# Mutating a nanobody against a winged helix-turn-helix regulator

The target is a winged helix-turn-helix transcriptional regulator from uncultured Tateyamaria sp.

Target sequence: MARITMSLSAQALARLTCSLTGVRLPRKTVCSALTPSFAKVCPSRQFFARSAEKWTLLAIVALADGSERFCALRRRLDGVTQKMLTQTLRKLEADGLVHREPFDEMPLRVEYSLTDRGADLLPHIRALKVWAEVNYPEG

Starting nanobody, numbered sequentially along the chain: QVQLVESGGGLVQPGRSLRLSCAASGYTISDDLIAWYRQAPGKQRELVASINEHGSTKYADSVKGRFTISRDNGKNTVYLQMNSLKPEDTAVYYCNVPDIEYWGQGTQVTVSS

Modelled complex:
């Protein structure tokens, strides 16, 4: 399974020129920037489904400046409930985007931070935010 | 709304046993680090035992070999089995979930002859 990262506009353009490249992989096992992410096994489809959850991208942004404790995150994410933040962090950890670090000190402490993969995602999230601040209609 | 409810405390003679329970509601503790602390009158709160999400345990030196922490995920509950109790074990015992920085209300354990 190929992992690919591209902007949405670049994916649309790449789709239009796909037949001109001449490079092909078996379609039942291939996920690429040059084809839509329709197959259930494709990482892009799985990521889009995850990112549609309300707090997923916001939690990643909240960790942009370094590790944070749970209550600090909860205060930064206006309106998040304890249940919603817990579920979001557990899913992000399972996806390899957030790291949970227990510290063996007194008192015991747990901090959350972005993994390298999570940090790599930040510029893409920020690009979406910039687009939204300019283009998305006021409610 | 998260609740951690400790129970099982009481007055016992030295050498006896107690089992404390920490039942969670509104929150599933199966994937978390869970700890028992205790605080005697006029003393700082101290770690007694912890169990991580993989089942690995740690104990304060003063309770090793006498206390056992365990987890029953089916009941969403963590236990502290306290054997061979001594007067210096007298304290309020608190259940704590460091992941979400949450504390129970505590349960009193008194060991006296």
């Amino acid at each position: 399974m190929a992992r690919i990262t591209m902007s949405l506009s670049a994916q649309a353009l790449a789709r239009l020129t796909c037949s001109l490249t001449g490079v092909r992989l078996p379609r039942k096992t291939v996920c690429s920037a040059l084809t839509p992410s329709f197959a259930k096994v494709c990482p892009s489809r799985q990521f889009f489904a995850r990112s549609a959850e309300k707090w997923t991208l916001l939690a990643i942004v909240a960790l942009a400046d370094g590790s944070e404790r749970f209550c600090a995150l909860r205060r930064r994410l206006d309106g998040v409930t304890q249940k919603m933040l817990t579920q979001t962090l557990r899913k992000l950890e399972a996806d390899g985007l957030v790291h949970r670090e227990p510290f063996d000190e007194m008192p015991l402490r747990v901090e959350y931070s972005l993994t390298d993969r999570g940090a790599d995602l930040l510029p893409h999230i920020r690009a979406l935010k910039v687009w939204a601040e300019v283009n998305y209609p006021e409610g | 709304q998260v609740q951690l409810v400790e129970s099982g405390g009481g007055l016992v003679q030295p050498g006896r046993s107690l089992r404390l329970s920490c039942a969670a509601s509104g929150y599933t503790i199966s994937d978390d680090l869970i700890a028992w602390y205790r605080q005697a009158p006029g003393k700082q709160r101290e770690l007694v035992a912890s169990i991580n999400e993989h089942g690995s345990t740690k104990y304060a030196d003063s309770v090793k070999g006498r206390f056992t922490i365990s987890r029953d995920n089916g009941k969403n509950t963590v236990y502290l089995q306290m054997n061979s109790l001594k007067p210096e074990d007298t304290a309020v015992y608190y259940c704590n979930v460091p992941d979400i920085e949450y504390w129970g209300q505590g349960t009193q354990v008194t060991v006296s002859s």

All structures and outcomes here come from computation, not from measurement.

## Round 1

Problem: Does the binder with D to Y at position 32 and D to P at position 99 show enhanced predicted affinity over the starting design?

Solution: No, predicted affinity is greatly diminished. Binder D32 and D99 form salt bridges with target R90 and R100, respectively, and D99 also contacts target V110 and Y112. The variant cannot be placed reliably on the target. Removing two negative charges beside arginines is a likely cause, though their effects cannot be separated.

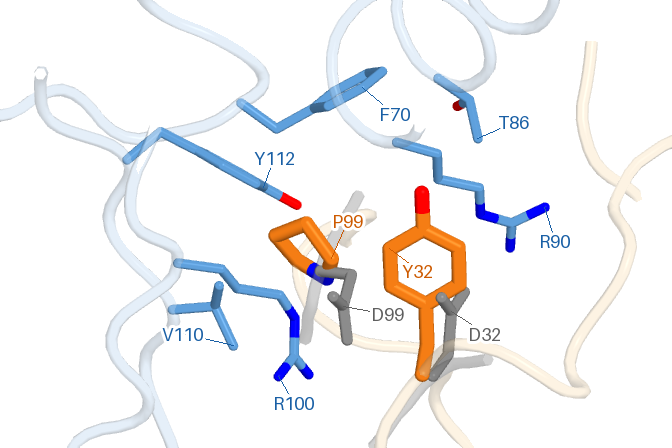
D to Y at position 32 and D to P at position 99, overlaid on the earlier pose, with old side chains gray, new ones orange, and target residues including R90, R100 and Y112 blue. Throughout, dashed lines are the polar contacts of just the one model drawn; a bond that most other predictions lack is treated as absent in the text.

## Round 2

Problem: How would Y to I at position 27 and L to F at position 33 change the binder's engagement with the target?

Solution: They weaken predicted engagement. Binder Y27 rests against target T86 and hydrogen bonds to R90, while binder L33 meets target L108. Isoleucine cannot make that hydrogen bond, and phenylalanine needs more room, but with no dependable model of the complex either explanation is tentative.

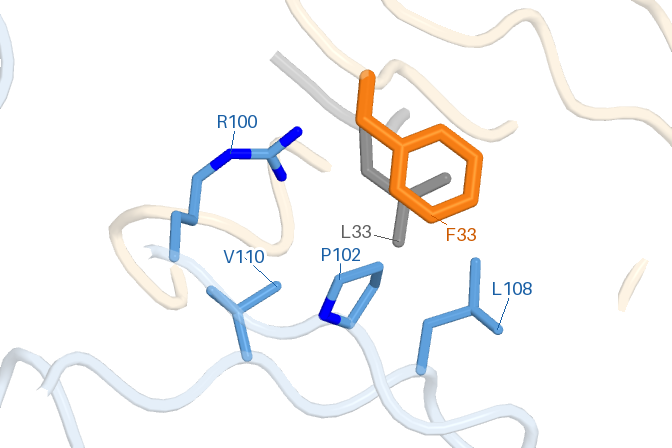
L to F at position 33, with target R100, P102, L108 and V110.

## Round 3

Problem: Is the variant with K to N at position 58 going to bind the target worse?

Solution: Yes, it is predicted to bind worse. Binder K58, in CDR2, forms a salt bridge with target D104. The variant's placement is uncertain, but short, neutral asparagine cannot supply that charge pair, which suggests the bridge is useful.

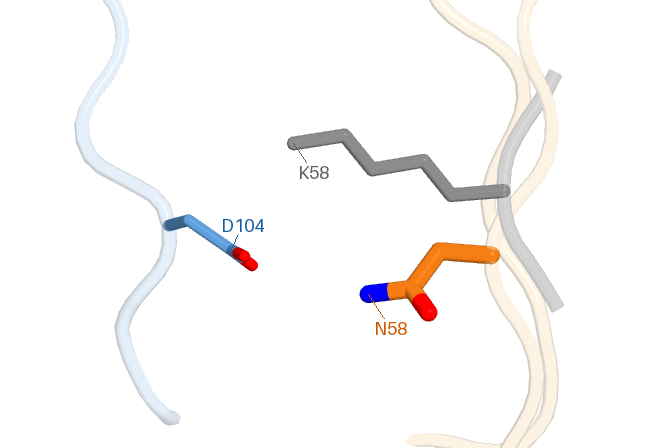
K to N at position 58, with target D104.

## Round 4

Problem: How do T to D at position 28, D to Y at position 31 and E to D at position 101 alter the way the binder recognises the target?

Solution: Predicted recognition worsens sharply. Binder T28 has a backbone hydrogen bond with target R90, which binder D31 only grazes. Binder E101 forms a salt bridge with target R69 and a hydrogen bond to the backbone of target C71. A shorter aspartate might miss both, but no clear binding arrangement emerges, and any of the mutations could be responsible.

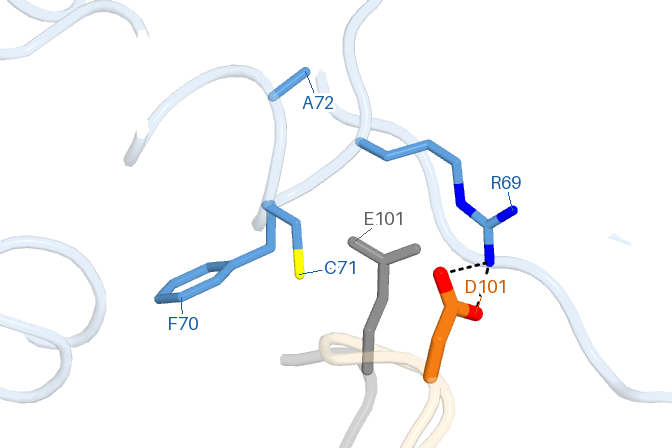
E to D at position 101, with target R69, F70 and C71.

## Round 5

Problem: Do Y to L at position 27, P to R at position 98 and D to L at position 99 represent an improvement in binding?

Solution: No, the prediction is a large regression, so the starting design remains the best design so far. The mutations remove the binder's hydroxyl near target R90, its proline against target L108 and its acid paired with target R100. The new contacts cannot be trusted, but a more positive CDR3 plausibly suits this arginine-rich surface poorly.

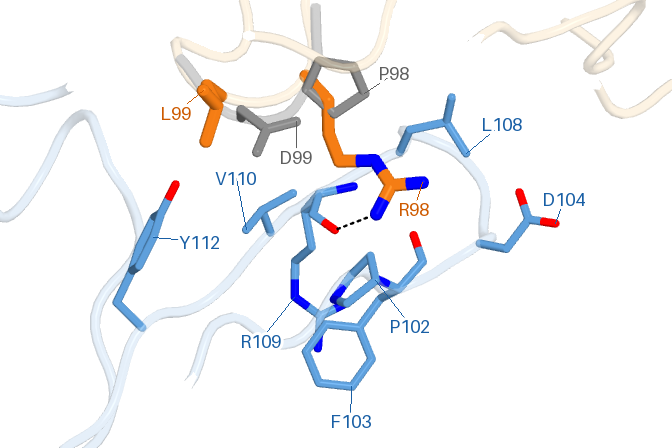
P to R at position 98 and D to L at position 99, with target L108, R109, V110 and Y112.

## Round 6

Problem: What happens to binding if we go with E to W at position 53?

Solution: Predicted binding improves, and this becomes the best design so far. Binder E53, in CDR2, forms a salt bridge with target R100, whereas W53 lies against target R100, P102 and V110. Covering this partly nonpolar patch with a broad ring appears to be worth more than the charge pair.

Other contacts shift too. Binder D99 switches its salt bridge from target R100 to R90, and binder D31 gains a bridge to R90 and a backbone hydrogen bond with R100. Binder V2 loses its packing against target Q82, and binder T28 its bond with R90.

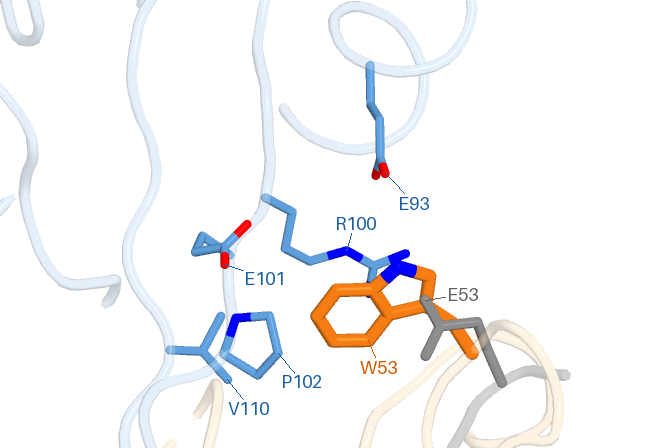
E to W at position 53, with target R100, P102 and V110.

## Round 7

Problem: Does the variant with P to W at position 98, D to M at position 99 and I to F at position 100 show enhanced affinity over the best design so far?

Solution: No, computed affinity is much diminished. Binder P98 and I100 touch target L108 and F70, respectively, while binder D99 bonds with target R90 and Y112. The bulkier, nonpolar replacements yield no convincing complex. Crowding, loss of the acid or both may explain this.

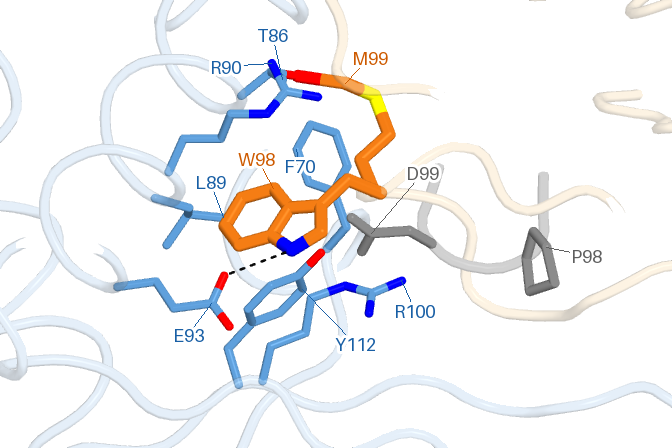
P to W at position 98 and D to M at position 99, with target F70, R90, R100 and Y112.

## Round 8

Problem: How would L to W at position 33 change the binder's engagement with the target?

Solution: It leaves modelled engagement about the same, and the binder keeps L33. This CDR1 leucine contacts target L108 and V110, and tryptophan extends the contact to P102 and F103. Meanwhile, binder D99 regains its bridge to target R100, but leaves V110 and trades its hydrogen bond to Y112 for a backbone one. The gains and losses may cancel.

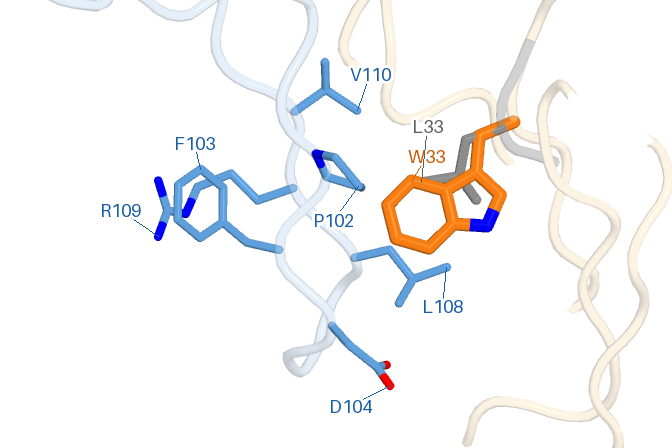
L to W at position 33, with target P102, F103, L108 and V110.

## Round 9

Problem: Is the variant with D to Y at position 99 going to bind the target worse?

Solution: Yes, it is expected to bind far worse. Binder D99 pairs with target R90, hydrogen bonds to Y112 and sits against V110 and Y112. With tyrosine, no reliable pose is found. This single mutation shows that position 99 is sensitive in its own right, probably because the site favors a negative charge, has little room for a ring, or both.

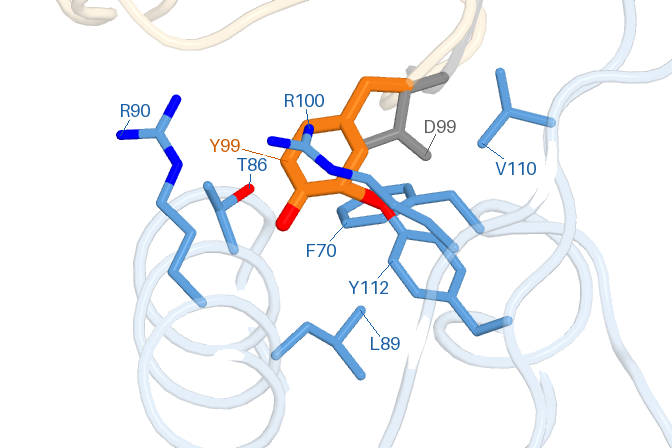
D to Y at position 99, with target R90, R100, V110 and Y112.

## Round 10

Problem: How does D to E at position 99 alter the way the binder recognises the target?

Solution: Predicted recognition is essentially unchanged, so the mutation is not kept. Like aspartate, binder E99 bonds with target R90 and Y112, though its packing moves from V110 to F70. Binder P98 also gains a backbone hydrogen bond with target R69. In this setting, either length of acid seems to serve.

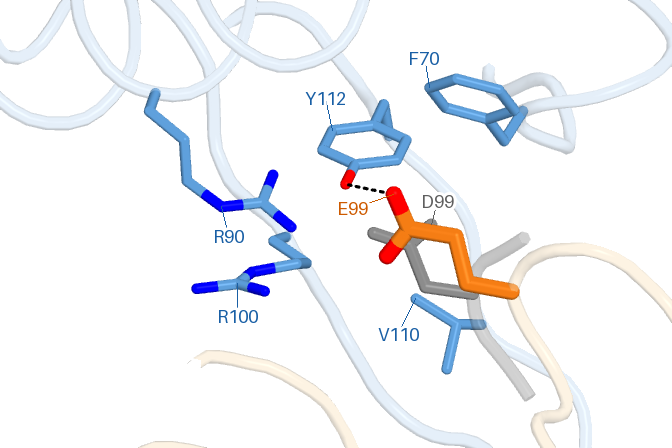
D to E at position 99, with target F70, R90, V110 and Y112.

## Round 11

Problem: Does Y to W at position 27 represent an improvement in binding?

Solution: No, predicted binding is neither better nor worse, and the binder keeps Y27. In the best design so far, this CDR1 tyrosine leans on target Q82. Tryptophan reaches target F70 and T86 as well, and binder D99 also picks up F70. The contacts do not explain why the extra packing brings no benefit.

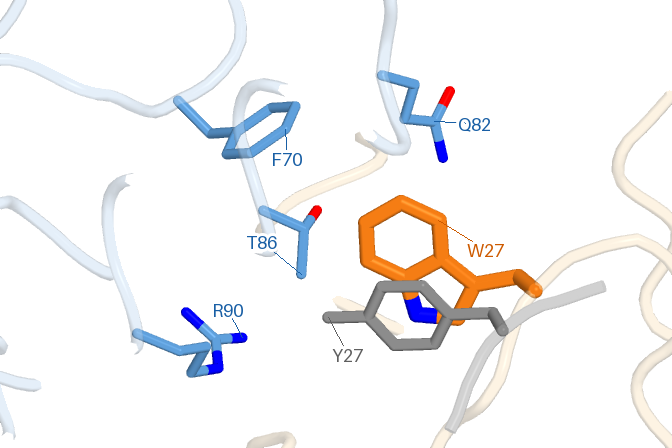
Y to W at position 27, with target F70, Q82 and T86.

## Round 12

Problem: What happens to binding if we go with Y to R at position 27 and D to H at position 99?

Solution: Predicted binding gets much weaker. The binder gives up the ring against target Q82 and the acid bonded to target R90 and Y112, and its position on the target becomes uncertain. Round 9 makes the lost acid a reasonable suspect, while the arginine's own effect is unresolved.

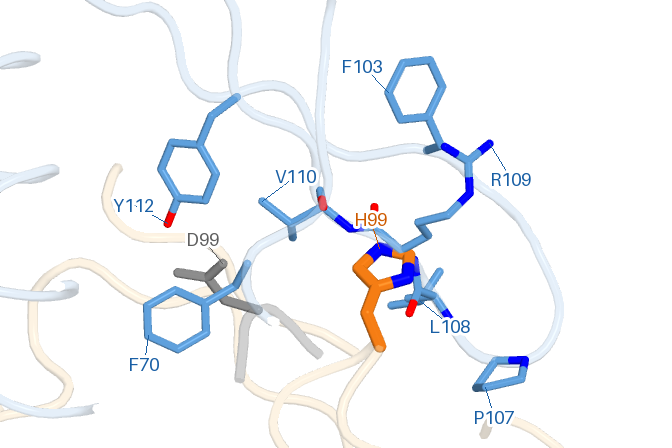
D to H at position 99, overlaid on the earlier pose, with target F70, L108, V110 and Y112.

## Round 13

Problem: Does the variant with N to L at position 52, P to V at position 98 and D to E at position 99 show enhanced affinity over the best design so far?

Solution: Yes, predicted affinity is enhanced, and all three mutations are carried forward. Binder N52 has no stable target contact, whereas L52 meets target P102. Binder V98 keeps the contact with target L108 and adds R109. Binder E99 bridges both target R90 and R100, retains V110 and Y112, and reaches F70.

In exchange, binder D31 and D32 lose their bridges to target R90, and binder L33 leaves target L108. Since E99 alone makes little difference in round 10, the gain probably depends on the new nonpolar contacts or on the combination.

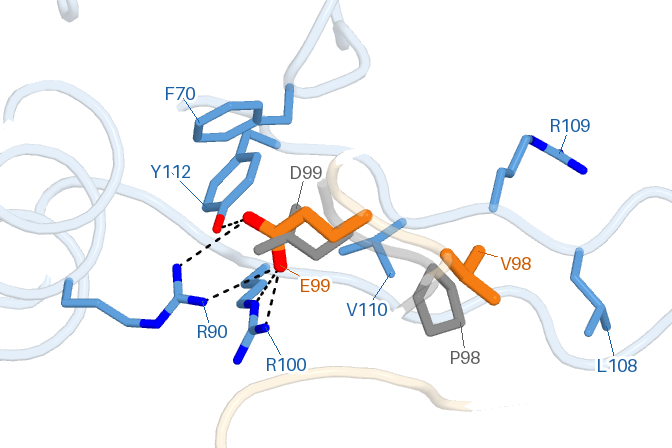
P to V at position 98 and D to E at position 99, with target R90, R100, L108, R109 and Y112.

## Round 14

Problem: How would D to E at position 32 and A to F at position 35 change the binder's engagement with the target?

Solution: They greatly weaken predicted engagement. Binder D32 only brushes target R100 and V110, as binder A35 does target L108, so lost contacts hardly explain the result. The variant has no well-defined pose. Phenylalanine may crowd the interface or the nanobody itself, but it is not tested alone.

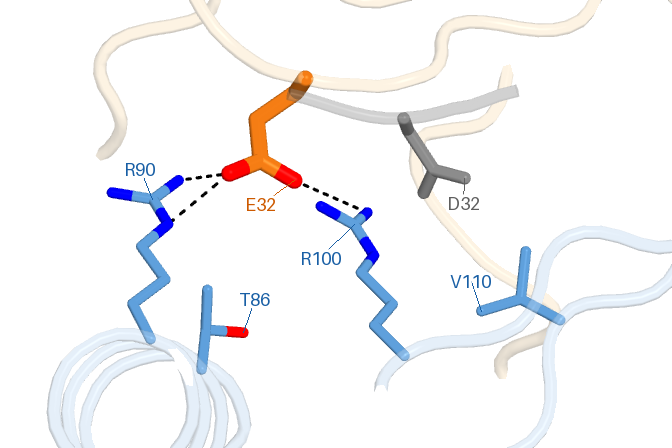
D to E at position 32, with target R90, R100 and V110.

## Round 15

Problem: Is the variant with G to N at position 26 and Y to R at position 27 going to bind the target worse?

Solution: No, it is predicted to bind better, and both mutations are kept. Binder G26 skims target Q82, while N26 has no lasting contact. Position 27 exchanges packing against Q82 for a hydrogen bond to target T86, although its new positive charge lies near target R90.

Binder D31 loses a backbone hydrogen bond with R90, but binder D32 gains salt bridges to target R90 and R100. The new bonds may outweigh the repulsion, though neither mutation can be credited alone.

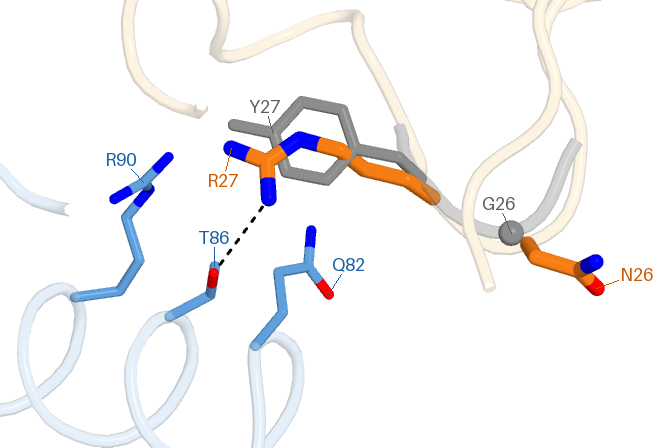
G to N at position 26 and Y to R at position 27, with target Q82, T86 and R90.

## Round 16

Problem: How do R to F at position 27 and E to D at position 99 alter the way the binder recognises the target?

Solution: Computed recognition worsens greatly, and neither mutation is kept. Binder F27 scarcely reaches target T86, losing the hydrogen bond that R27 makes. Binder D99 holds on to target R90, R100 and V110 but loses F70 and Y112. Added packing by binder V98 and E101 apparently fails to compensate. The two acids perform alike in round 10, so the drop may reflect position 27, or a need for glutamate's reach in this altered interface.

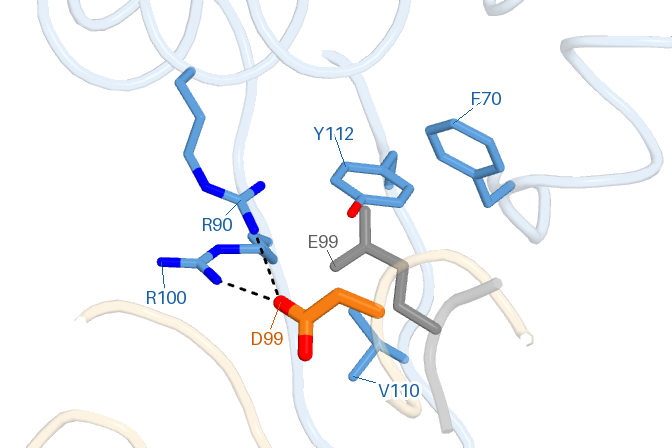
E to D at position 99, with target F70, R90, R100 and Y112.

## The resulting design

The overall best is the design from round 15, predicted to bind far better than the start. Its changed residues are N26, R27, L52, W53, V98 and E99.

Final sequence: QVQLVESGGGLVQPGRSLRLSCAASNRTISDDLIAWYRQAPGKQRELVASILWHGSTKYADSVKGRFTISRDNGKNTVYLQMNSLKPEDTAVYYCNVVEIEYWGQGTQVTVSS

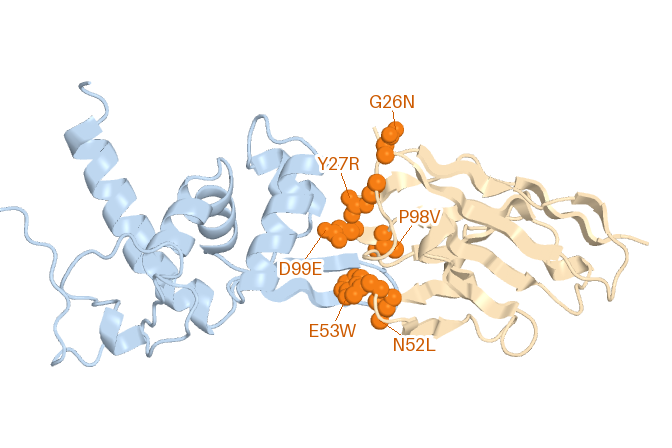
The whole final complex, with the target pale blue, the binder pale orange and the side chains that differ from the start as orange spheres.

## What this target wants from a binder

The predictions favor acids facing the target's arginines, most clearly at binder position 99. There, glutamate pairs with target R90 and R100 and hydrogen bonds to Y112. Binder D32 shares those arginines, and binder E101 pairs with target R69. The charges are reversed at binder position 58, where lysine meets target D104 and is preferred to asparagine.

They also favor nonpolar cover over target P102, L108 and V110. Tryptophan at binder position 53 is the only mutation shown to help alone, while L52 and V98 arrive as part of a favorable group. Binder L33, Y37 and L47 extend this cover from target V110 to M106, and binder I100 lies against target F70. At binder position 27, the predictions favor an arginine bonded to target T86, in company with binder N26 and E99.

The main change to avoid is losing the acid at position 99, since every variant without it is predicted to bind far worse. Enlarging positions 32 and 35 together also fares poorly, as does combining F27 with D99. More contact is no guarantee of a gain: tryptophan at position 27 or 33 touches more of the target without improving predicted binding.